Mutations in a nanobody designed against a TfoX N-terminal domain

The nanobody covered a largely hydrophobic surface of a TfoX N-terminal domain-containing protein from Alphaproteobacteria, where strands and loops presented methionine, cysteine and aromatic side chains. All structures and changes in binding came from computation, not experiment.

Target: MKGKWKQSPPELIAAFDAAIAGRPGVERRQMFGCPCAFLKGNMLSGLFQDQMMVRLSEADRAKASLEAAATPFAPGGRPMREYVVLPPEIVADKRKVGAWLKRAIAHVETMPAKKPPKTKDKA

Starting nanobody: QVQLQESGGGLVQPGGSLRLSCAASGDASNYNQMGWYRQSPGKQRELVATIDPGGNTEHVYSVKGRFTISRENAKNAWYLQMNSLKPEDTGVYYCHASLFGLLESWGQGTQVTVSS

Predicted structure:
């Protein structure tokens, strides 16, 4: 069935939740059916089907490409600015995924606070 | 990038029903929010309803209980069933897809007119 949505695997959701747990100011939200993490209203990471993406500075995106084989987050070929996909071997390693999340948090901390996008049944 | 085409608009009397269809020509699974917006004469384009890939829906208060968004599992298509139509529902209806509310695609619009 073409175009069928693939749910994030439970182990990926668990790894994501564990990686963001206990980080000051980081809020876990469900955005359009996808688990996401926010800091002061700015998204820093999320899950999309079987992928985990993180929002990084330009310098840290270059490092992620070189050191972790991260790739642009670009479903359908259109990159979402500043987001990269972490490979499964990084996501499966608590220490490694935690280090990349720390870099994403540091990047998002440089941004102005904003109101988070709506995620509820009222519009 | 997905291309979207609406159909099913038209003229209908108050209390009537219409069903709008949105057909996507690309892979809609590259998006996680699909929906309908409308633009009434002299007003800004506004959200009507959304559906996510899991089938969870949201409807704005003014259409709750009258409009239902739905999605067909085997097709790149979603629909807006509009019942109990009122003159204030008159406008151009646009189908919409987005990735986290950012990378958006829009249809060309279909006119809905509710008039005696």
């Amino acid at each position: 069935m073409k175009g069928k949505w693939k749910q994030s695997p439970p182990e990926l959701i668990a790894a994501f939740d564990a990686a963001i747990a206990g980080r000051p100011g980081v809020e876990r939200r469900q955005m359009f059916g996808c688990p996401c993490a926010f800091l002061k209203g700015n998204m820093l990471s999320g899950l999309f089907q079987d992928q985990m993406m993180v929002r990084l500075s330009e310098a840290d995106r270059a490092k992620a490409s070189l050191e972790a084989a991260a790739t642009p987050f670009a479903p359908g070929g259109r990159p979402m600015r500043e987001y990269v996909v972490l490979p499964p071997e990084i996501v499966a390693d608590k220490r490694k995924v935690g280090a990349w999340l720390k870099r994403a948090i540091a990047h998002v901390e440089t941004m102005p606070a904003k109101k988070p996008p709506k995620t509820k049944d009222k519009a | 990038q997905v291309q979207l085409q609406e159909s099913g608009g038209g003229l209908v009397q108050p209390g009537g029903s219409l069903r709008l269809s949105c057909a996507a020509s690309g892979d809609a699974s590259n998006y996680n929010q699909m929906g309908w917006y409308r633009q009434s004469p002299g007003k800004q384009r506004e959200l009507v309803a959304t559906i996510d890939p899991g089938g969870n829906t949201e409807h704005v208060y003014s259409v709750k209980g009258r409009f239902t968004i739905s999605r067909e599992n085997a097709k790149n298509a979603w629909y807006l069933q509009m019942n109990s139509l009122k003159p204030e529902d008159t406008g151009v209806y646009y189908c919409h897809a987005s990735l986290f509310g950012l990378l958006e695609s829009w249809g060309q619009g279909t006119q809905v007119t509710v008039s005696s």

Numbering runs sequentially along each chain, without an antibody scheme. Mutations were all in the nanobody, and the starting design was the first lead.

1. Gln33 (CDR1), against target Phe32, was changed to Phe, and Leu103 (CDR3), against target Arg78 and Met80, to Gln. The mutant was expected to be a weaker binder and was set aside. It docked differently: Phe33 touched target Trp5 and Phe32, while Gln103 met target Phe38 and hydrogen-bonded to the Gly41 backbone. These contacts apparently did not compensate for the original arrangement.

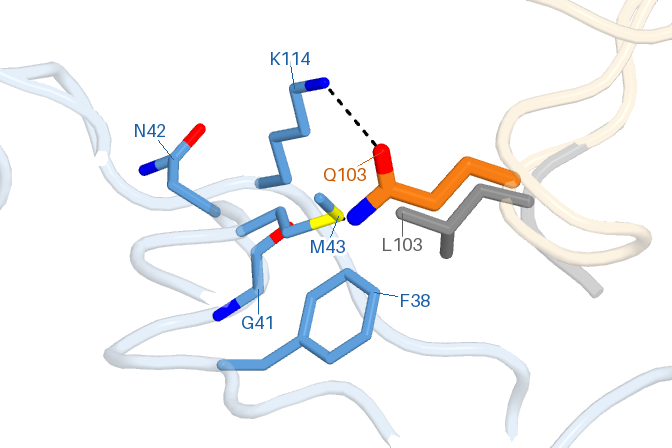
Leu103 to Gln near target Phe38 and Gly41, with the old binder overlaid on the new pose (old side chain gray, new orange, target blue). Each close-up shows one of several predicted models, with close polar atoms joined by dashes; the text goes by what most predictions agree on, which may be fewer bonds.

2. Ser29 to Phe and Asn30 to Val (CDR1) accompanied Gly101 to Glu (CDR3). On the target, Ser29 had contacted Gly3 and Gln49, Asn30 had met Pro75 and Gly76, and Gly101 had grazed Phe32. Expected to be a stronger binder, this mutant became the current lead. In a shifted pose, Phe29 lay against target Gly3, Lys4 and Trp5, Val30 against Pro75, and Glu101 against Met31 and Pro117, with a salt bridge to Lys114. Added nonpolar contact and charge pairing probably helped, though their shares were unresolved.

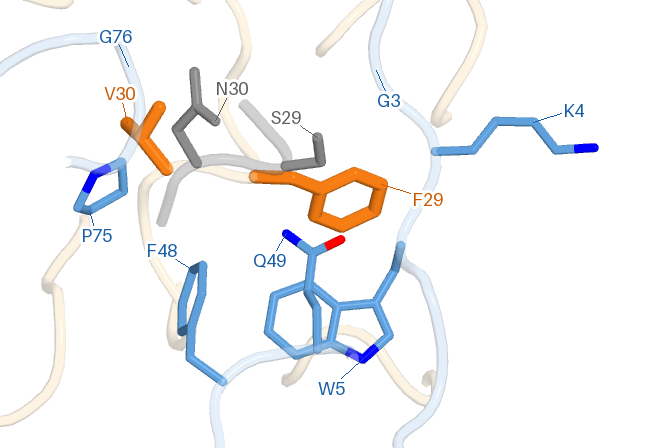
Ser29 to Phe and Asn30 to Val near target Gly3, Lys4, Trp5 and Pro75.

3. Asp27 to Thr and Phe29 to Ser (CDR1) were combined with Phe100 to Tyr (CDR3). Asp27 had brushed target Gly3, Phe29 had covered the N-terminal segment, and Phe100 had occupied a pocket of target Met31, Cys34, Cys36, Met43, Phe48 and Met53. A much weaker binder was expected. No reliable complex emerged; burying a hydroxyl or removing the ring at 29 could each have been costly.

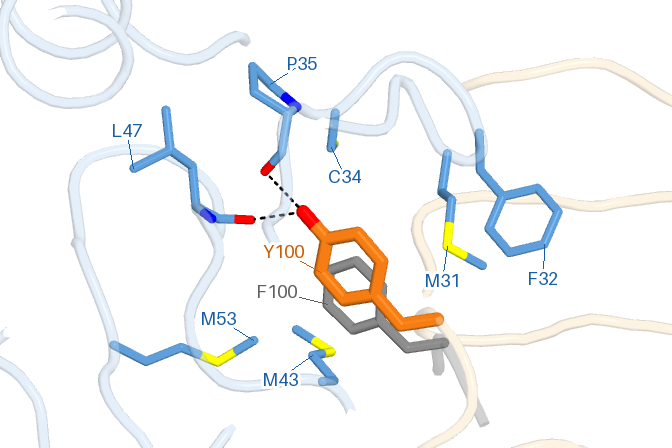
Phe100 to Tyr among target Met31, Cys34, Met43 and Met53.

4. Asn32 (CDR1), against target Trp5, Phe32 and Cys34, became Ala, and Leu102 (CDR3), against target Met43, Met80 and Tyr83, became Val. The mutant was expected to bind far more weakly. Its placement was uncertain, perhaps because the shorter side chains left gaps.

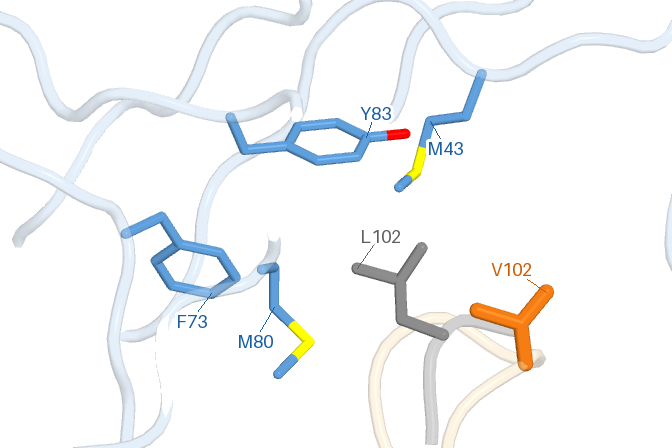
Leu102 to Val near target Met43, Met80 and Tyr83, overlaid on the earlier pose.

5. Gln33 to Leu and Pro53 to Gly (CDR2) altered residues touching target Phe32 and Trp5, respectively. The expectation was a much weaker binder. Leu33 still met target Phe32, Gly53 made a backbone hydrogen bond to target Gln7, and nanobody Leu99 lost target Met80. These modest differences did not explain so large a loss.

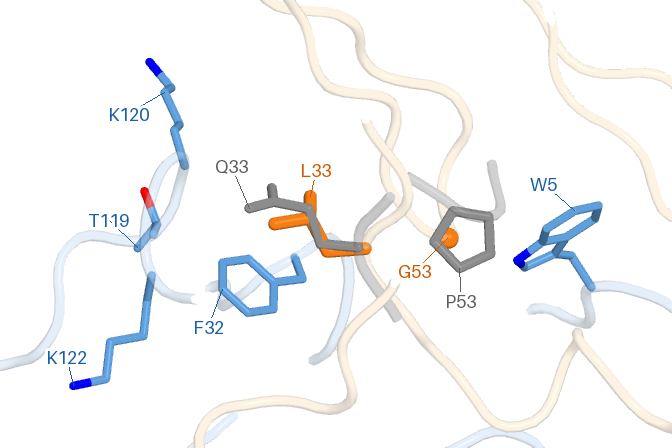
Pro53 to Gly and Gln33 to Leu near target Trp5 and Phe32.

6. Phe29 to Ser, Val30 to Ile and Gln33 to Tyr changed CDR1 where it met the target's N-terminal segment, Pro75 and Phe32, respectively. This mutant was expected to be a considerably weaker binder. Ile30 and Tyr33 kept those partners, but Ser29 only skimmed the surface, making the missing ring a plausible cause.

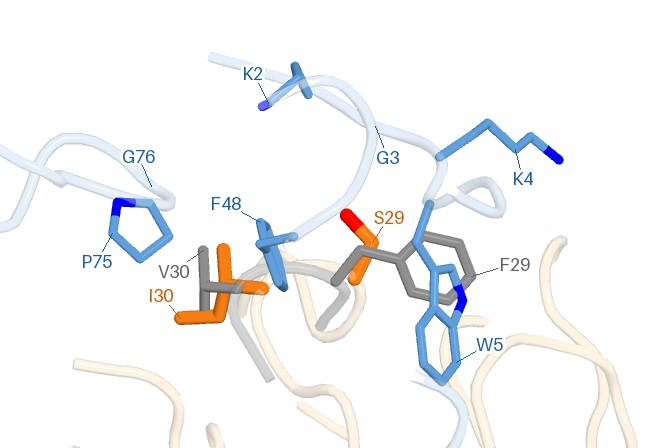
Phe29 to Ser and Val30 to Ile near target Gly3, Lys4, Trp5 and Pro75.

7. Asn32 to Ala trimmed the side chain beside target Trp5, Phe32 and Cys34, while Glu101 to Gly removed the partner of target Lys114. Expected binding fell steeply. No dependable pose was found, and either lost packing or the lost salt bridge might have been responsible.

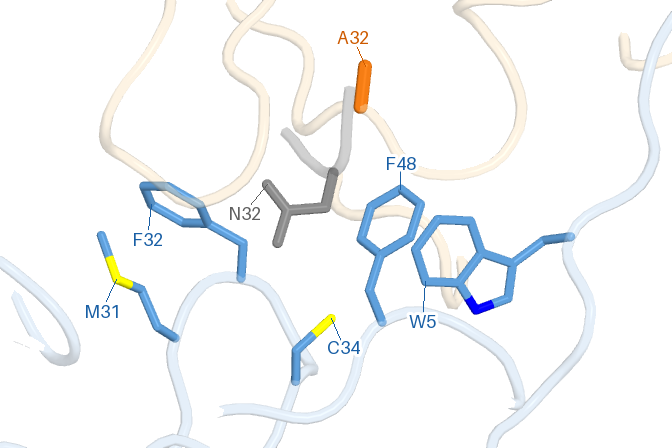
Asn32 to Ala near target Trp5, Phe32 and Cys34, overlaid on the earlier pose.

8. In CDR3, Ser98, which grazed target Phe32, became Ala, and the pocket residue Phe100 became Leu. A far weaker binder was expected. Ala98 made no persistent contact. Leu100 retained target Cys34, Cys36 and Met43 but lost Met31, Phe48 and Met53, while nanobody Phe29 lost target Lys4 and Trp5. Leucine probably underfilled the pocket.

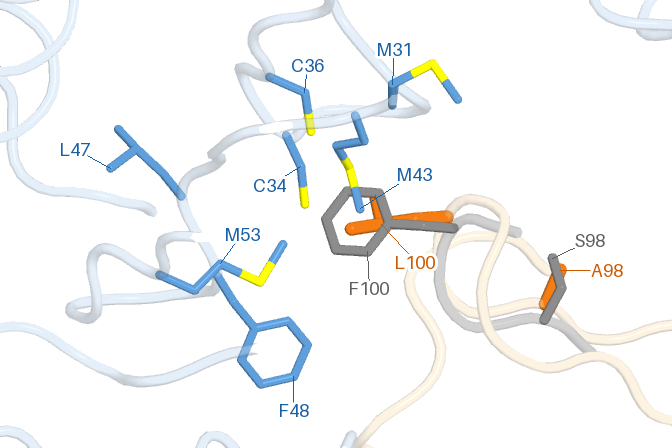
Phe100 to Leu and Ser98 to Ala near target Met31, Cys34, Cys36, Met43, Phe48 and Met53.

9. Asn32 to Ala and Pro53 to Gly, both beside target Trp5, were joined by Leu102 to Ile, beside target Met43, Met80 and Tyr83. The mutant was expected to be much weaker than the current lead. It could not be placed reliably. Suspicion fell on the recurring Ala32, although isoleucine's earlier branching might also have fitted poorly.

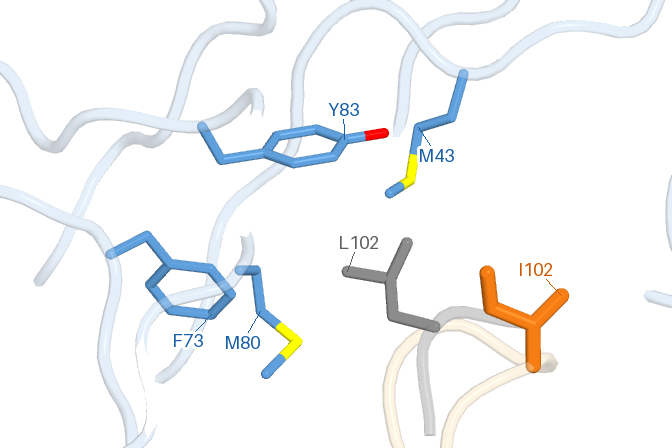
Leu102 to Ile near target Met43, Met80 and Tyr83, overlaid on the earlier pose.

10. Asn32, next to target Trp5, Phe32 and Cys34, was changed to Thr, and Phe100, in the pocket, to Glu. The result was expected to be a far weaker binder. No convincing complex formed, consistent with the cost of burying a carboxylate among nonpolar residues, though Thr32 may have contributed.

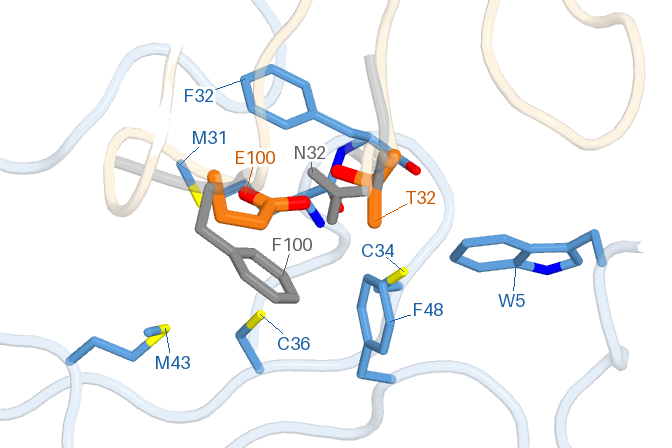
Phe100 to Glu and Asn32 to Thr near target Trp5, Cys34, Met43 and Phe48, overlaid on the earlier pose.

11. Glu58 (CDR2), without a persistent contact, became His, and Leu103, against target Arg78, became Asp. A stronger binder was expected, and both mutations were carried forward. Asp103 formed a salt bridge with target Arg78 and touched Met80, whereas His58 only grazed target Asp121. Nanobody Val60 also reached target Asp121, and Leu102 gained target Phe73. The new charge pair was the likeliest explanation.

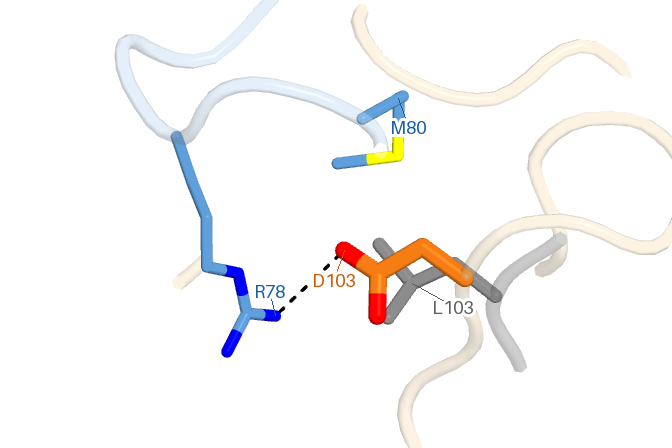
Leu103 to Asp beside target Arg78 and Met80.

12. Asp52 (CDR2), against target Phe32, was changed to Gln, and Leu102, against target Met43, Phe73, Met80 and Tyr83, to Glu. This pair was expected to give a much weaker binder. Gln52 kept its partner, but Glu102 retained only Met80, and nanobody Glu101 lost its salt bridge. The hydrophobic patch probably accommodated a charge poorly.

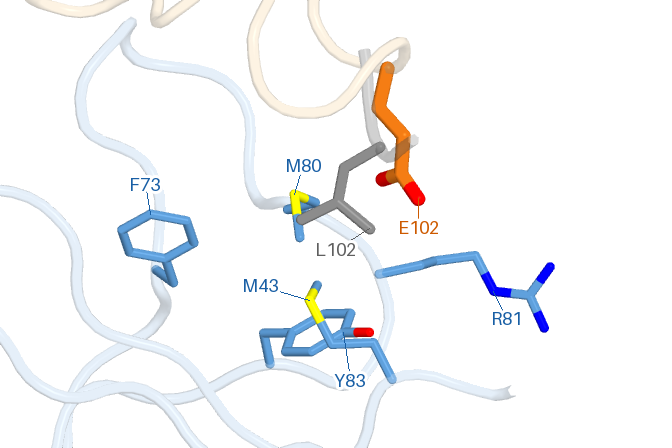
Leu102 to Glu near target Met43, Phe73, Met80 and Tyr83.

13. Asn32, then touching target Trp5, Phe32, Cys34 and Phe48, became Tyr, and Asp103, paired with target Arg78, became Val. Binding was expected to be far weaker. The pose was unresolved; tyrosine may have crowded the site, and valine could not form the salt bridge.

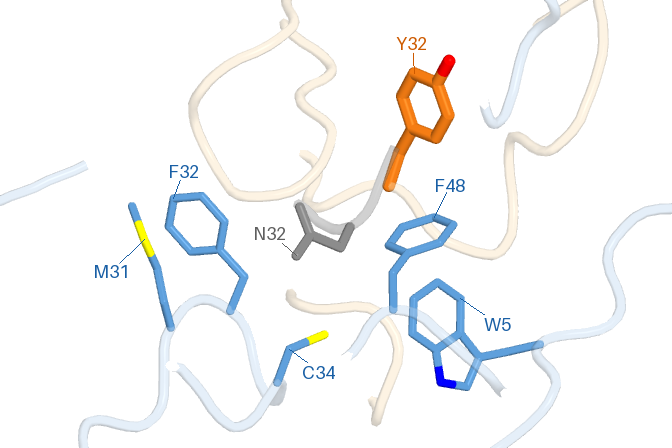
Asn32 to Tyr near target Trp5, Phe32, Cys34 and Phe48, overlaid on the earlier pose.

14. Ala28 to Ile (CDR1) altered a residue with no lasting contact, and Pro53 to Gly removed a ring from target Trp5. The mutant was expected to be a stronger binder and replaced the current lead. Ile28 made no steady contact, and Gly53 only brushed target Trp5 and Phe32, so contacts did not explain the gain. Tolerance of Gly53 here suggested that the accompanying mutations had hurt mutants 5 and 9.

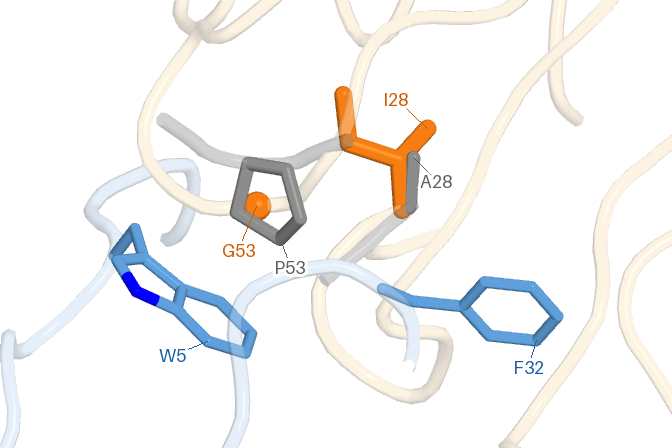
Pro53 to Gly and Ala28 to Ile, with target Trp5 and Phe32.

15. Val30 to Tyr, Leu99 to Tyr (CDR3) and Asp103 to Gly were combined. On the target, Val30 had touched Pro75 and Gly76, Leu99 had met Phe48, Phe73, Pro75 and Met80, and Asp103 had paired with Arg78. A much weaker binder was expected. No trustworthy pose remained, possibly through crowding by the tyrosines and loss of the charge pair.

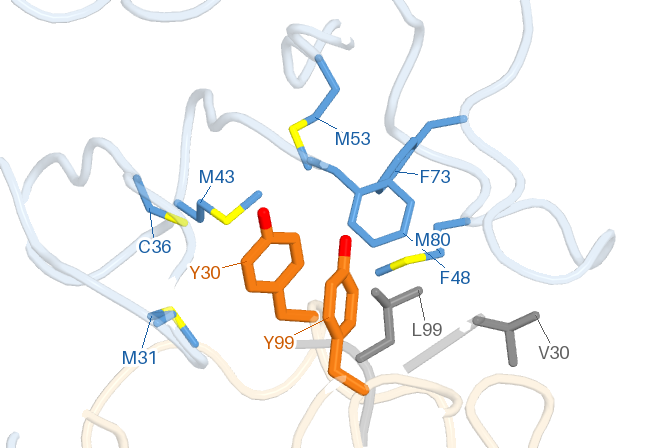
Leu99 to Tyr and Val30 to Tyr, with target Phe48, Phe73 and Met80.

16. Asn32 to Lys, Gly53 to Asn and His58 to Lys replaced, respectively, a residue amid the target's aromatic rings, one grazing target Trp5 and Phe32, and one without steady contact. The mutant was expected to be a far weaker binder. Its position was undetermined; a long, charged side chain at 32 was a plausible obstacle.

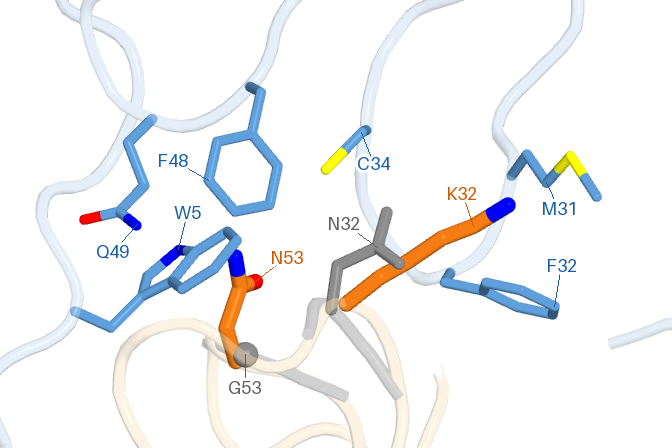
Asn32 to Lys and Gly53 to Asn near target Trp5, Phe32 and Phe48, overlaid on the earlier pose.

The best design was mutant 14, which also carried the mutations of mutants 2 and 11. It had a confidently modelled interface and was expected to be a far stronger binder than the starting nanobody.

Final nanobody: QVQLQESGGGLVQPGGSLRLSCAASGDIFVYNQMGWYRQSPGKQRELVATIDGGGNTHHVYSVKGRFTISRENAKNAWYLQMNSLKPEDTGVYYCHASLFELDESWGQGTQVTVSS

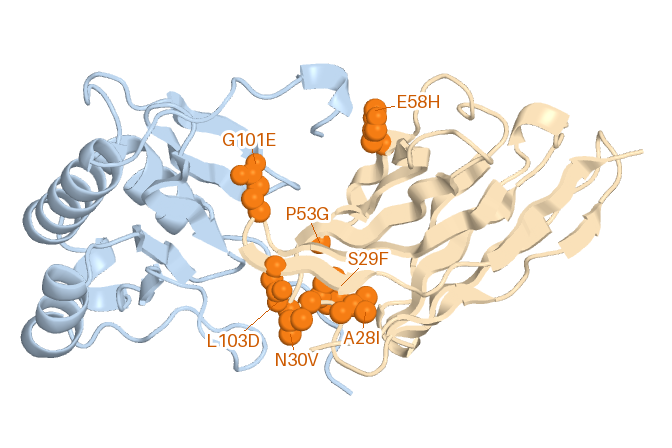
The final complex, with the target pale blue, the nanobody pale orange and side chains differing from the start as orange spheres.

The predictions favored a hydrophobic CDR3 core: Phe100 in the target's sulfur-rich pocket, Leu99 against target Phe48, Phe73, Pro75 and Met80, and Leu102 against target Met43, Phe73, Met80 and Tyr83. Beside it, they favored acidic side chains at 101 and 103, paired with target Lys114 and Arg78. In CDR1, they favored aromatic Phe29 at the target's N-terminal segment, compact Val30 at target Pro75, and the amides Asn32 and Gln33 beside target Phe32. Although no mutation was tested alone, the predictions argued against replacing Asn32, shrinking Phe29 or Phe100, making position 33 hydrophobic or aromatic, removing either salt bridge, or placing hydroxyls or charges in the hydrophobic core.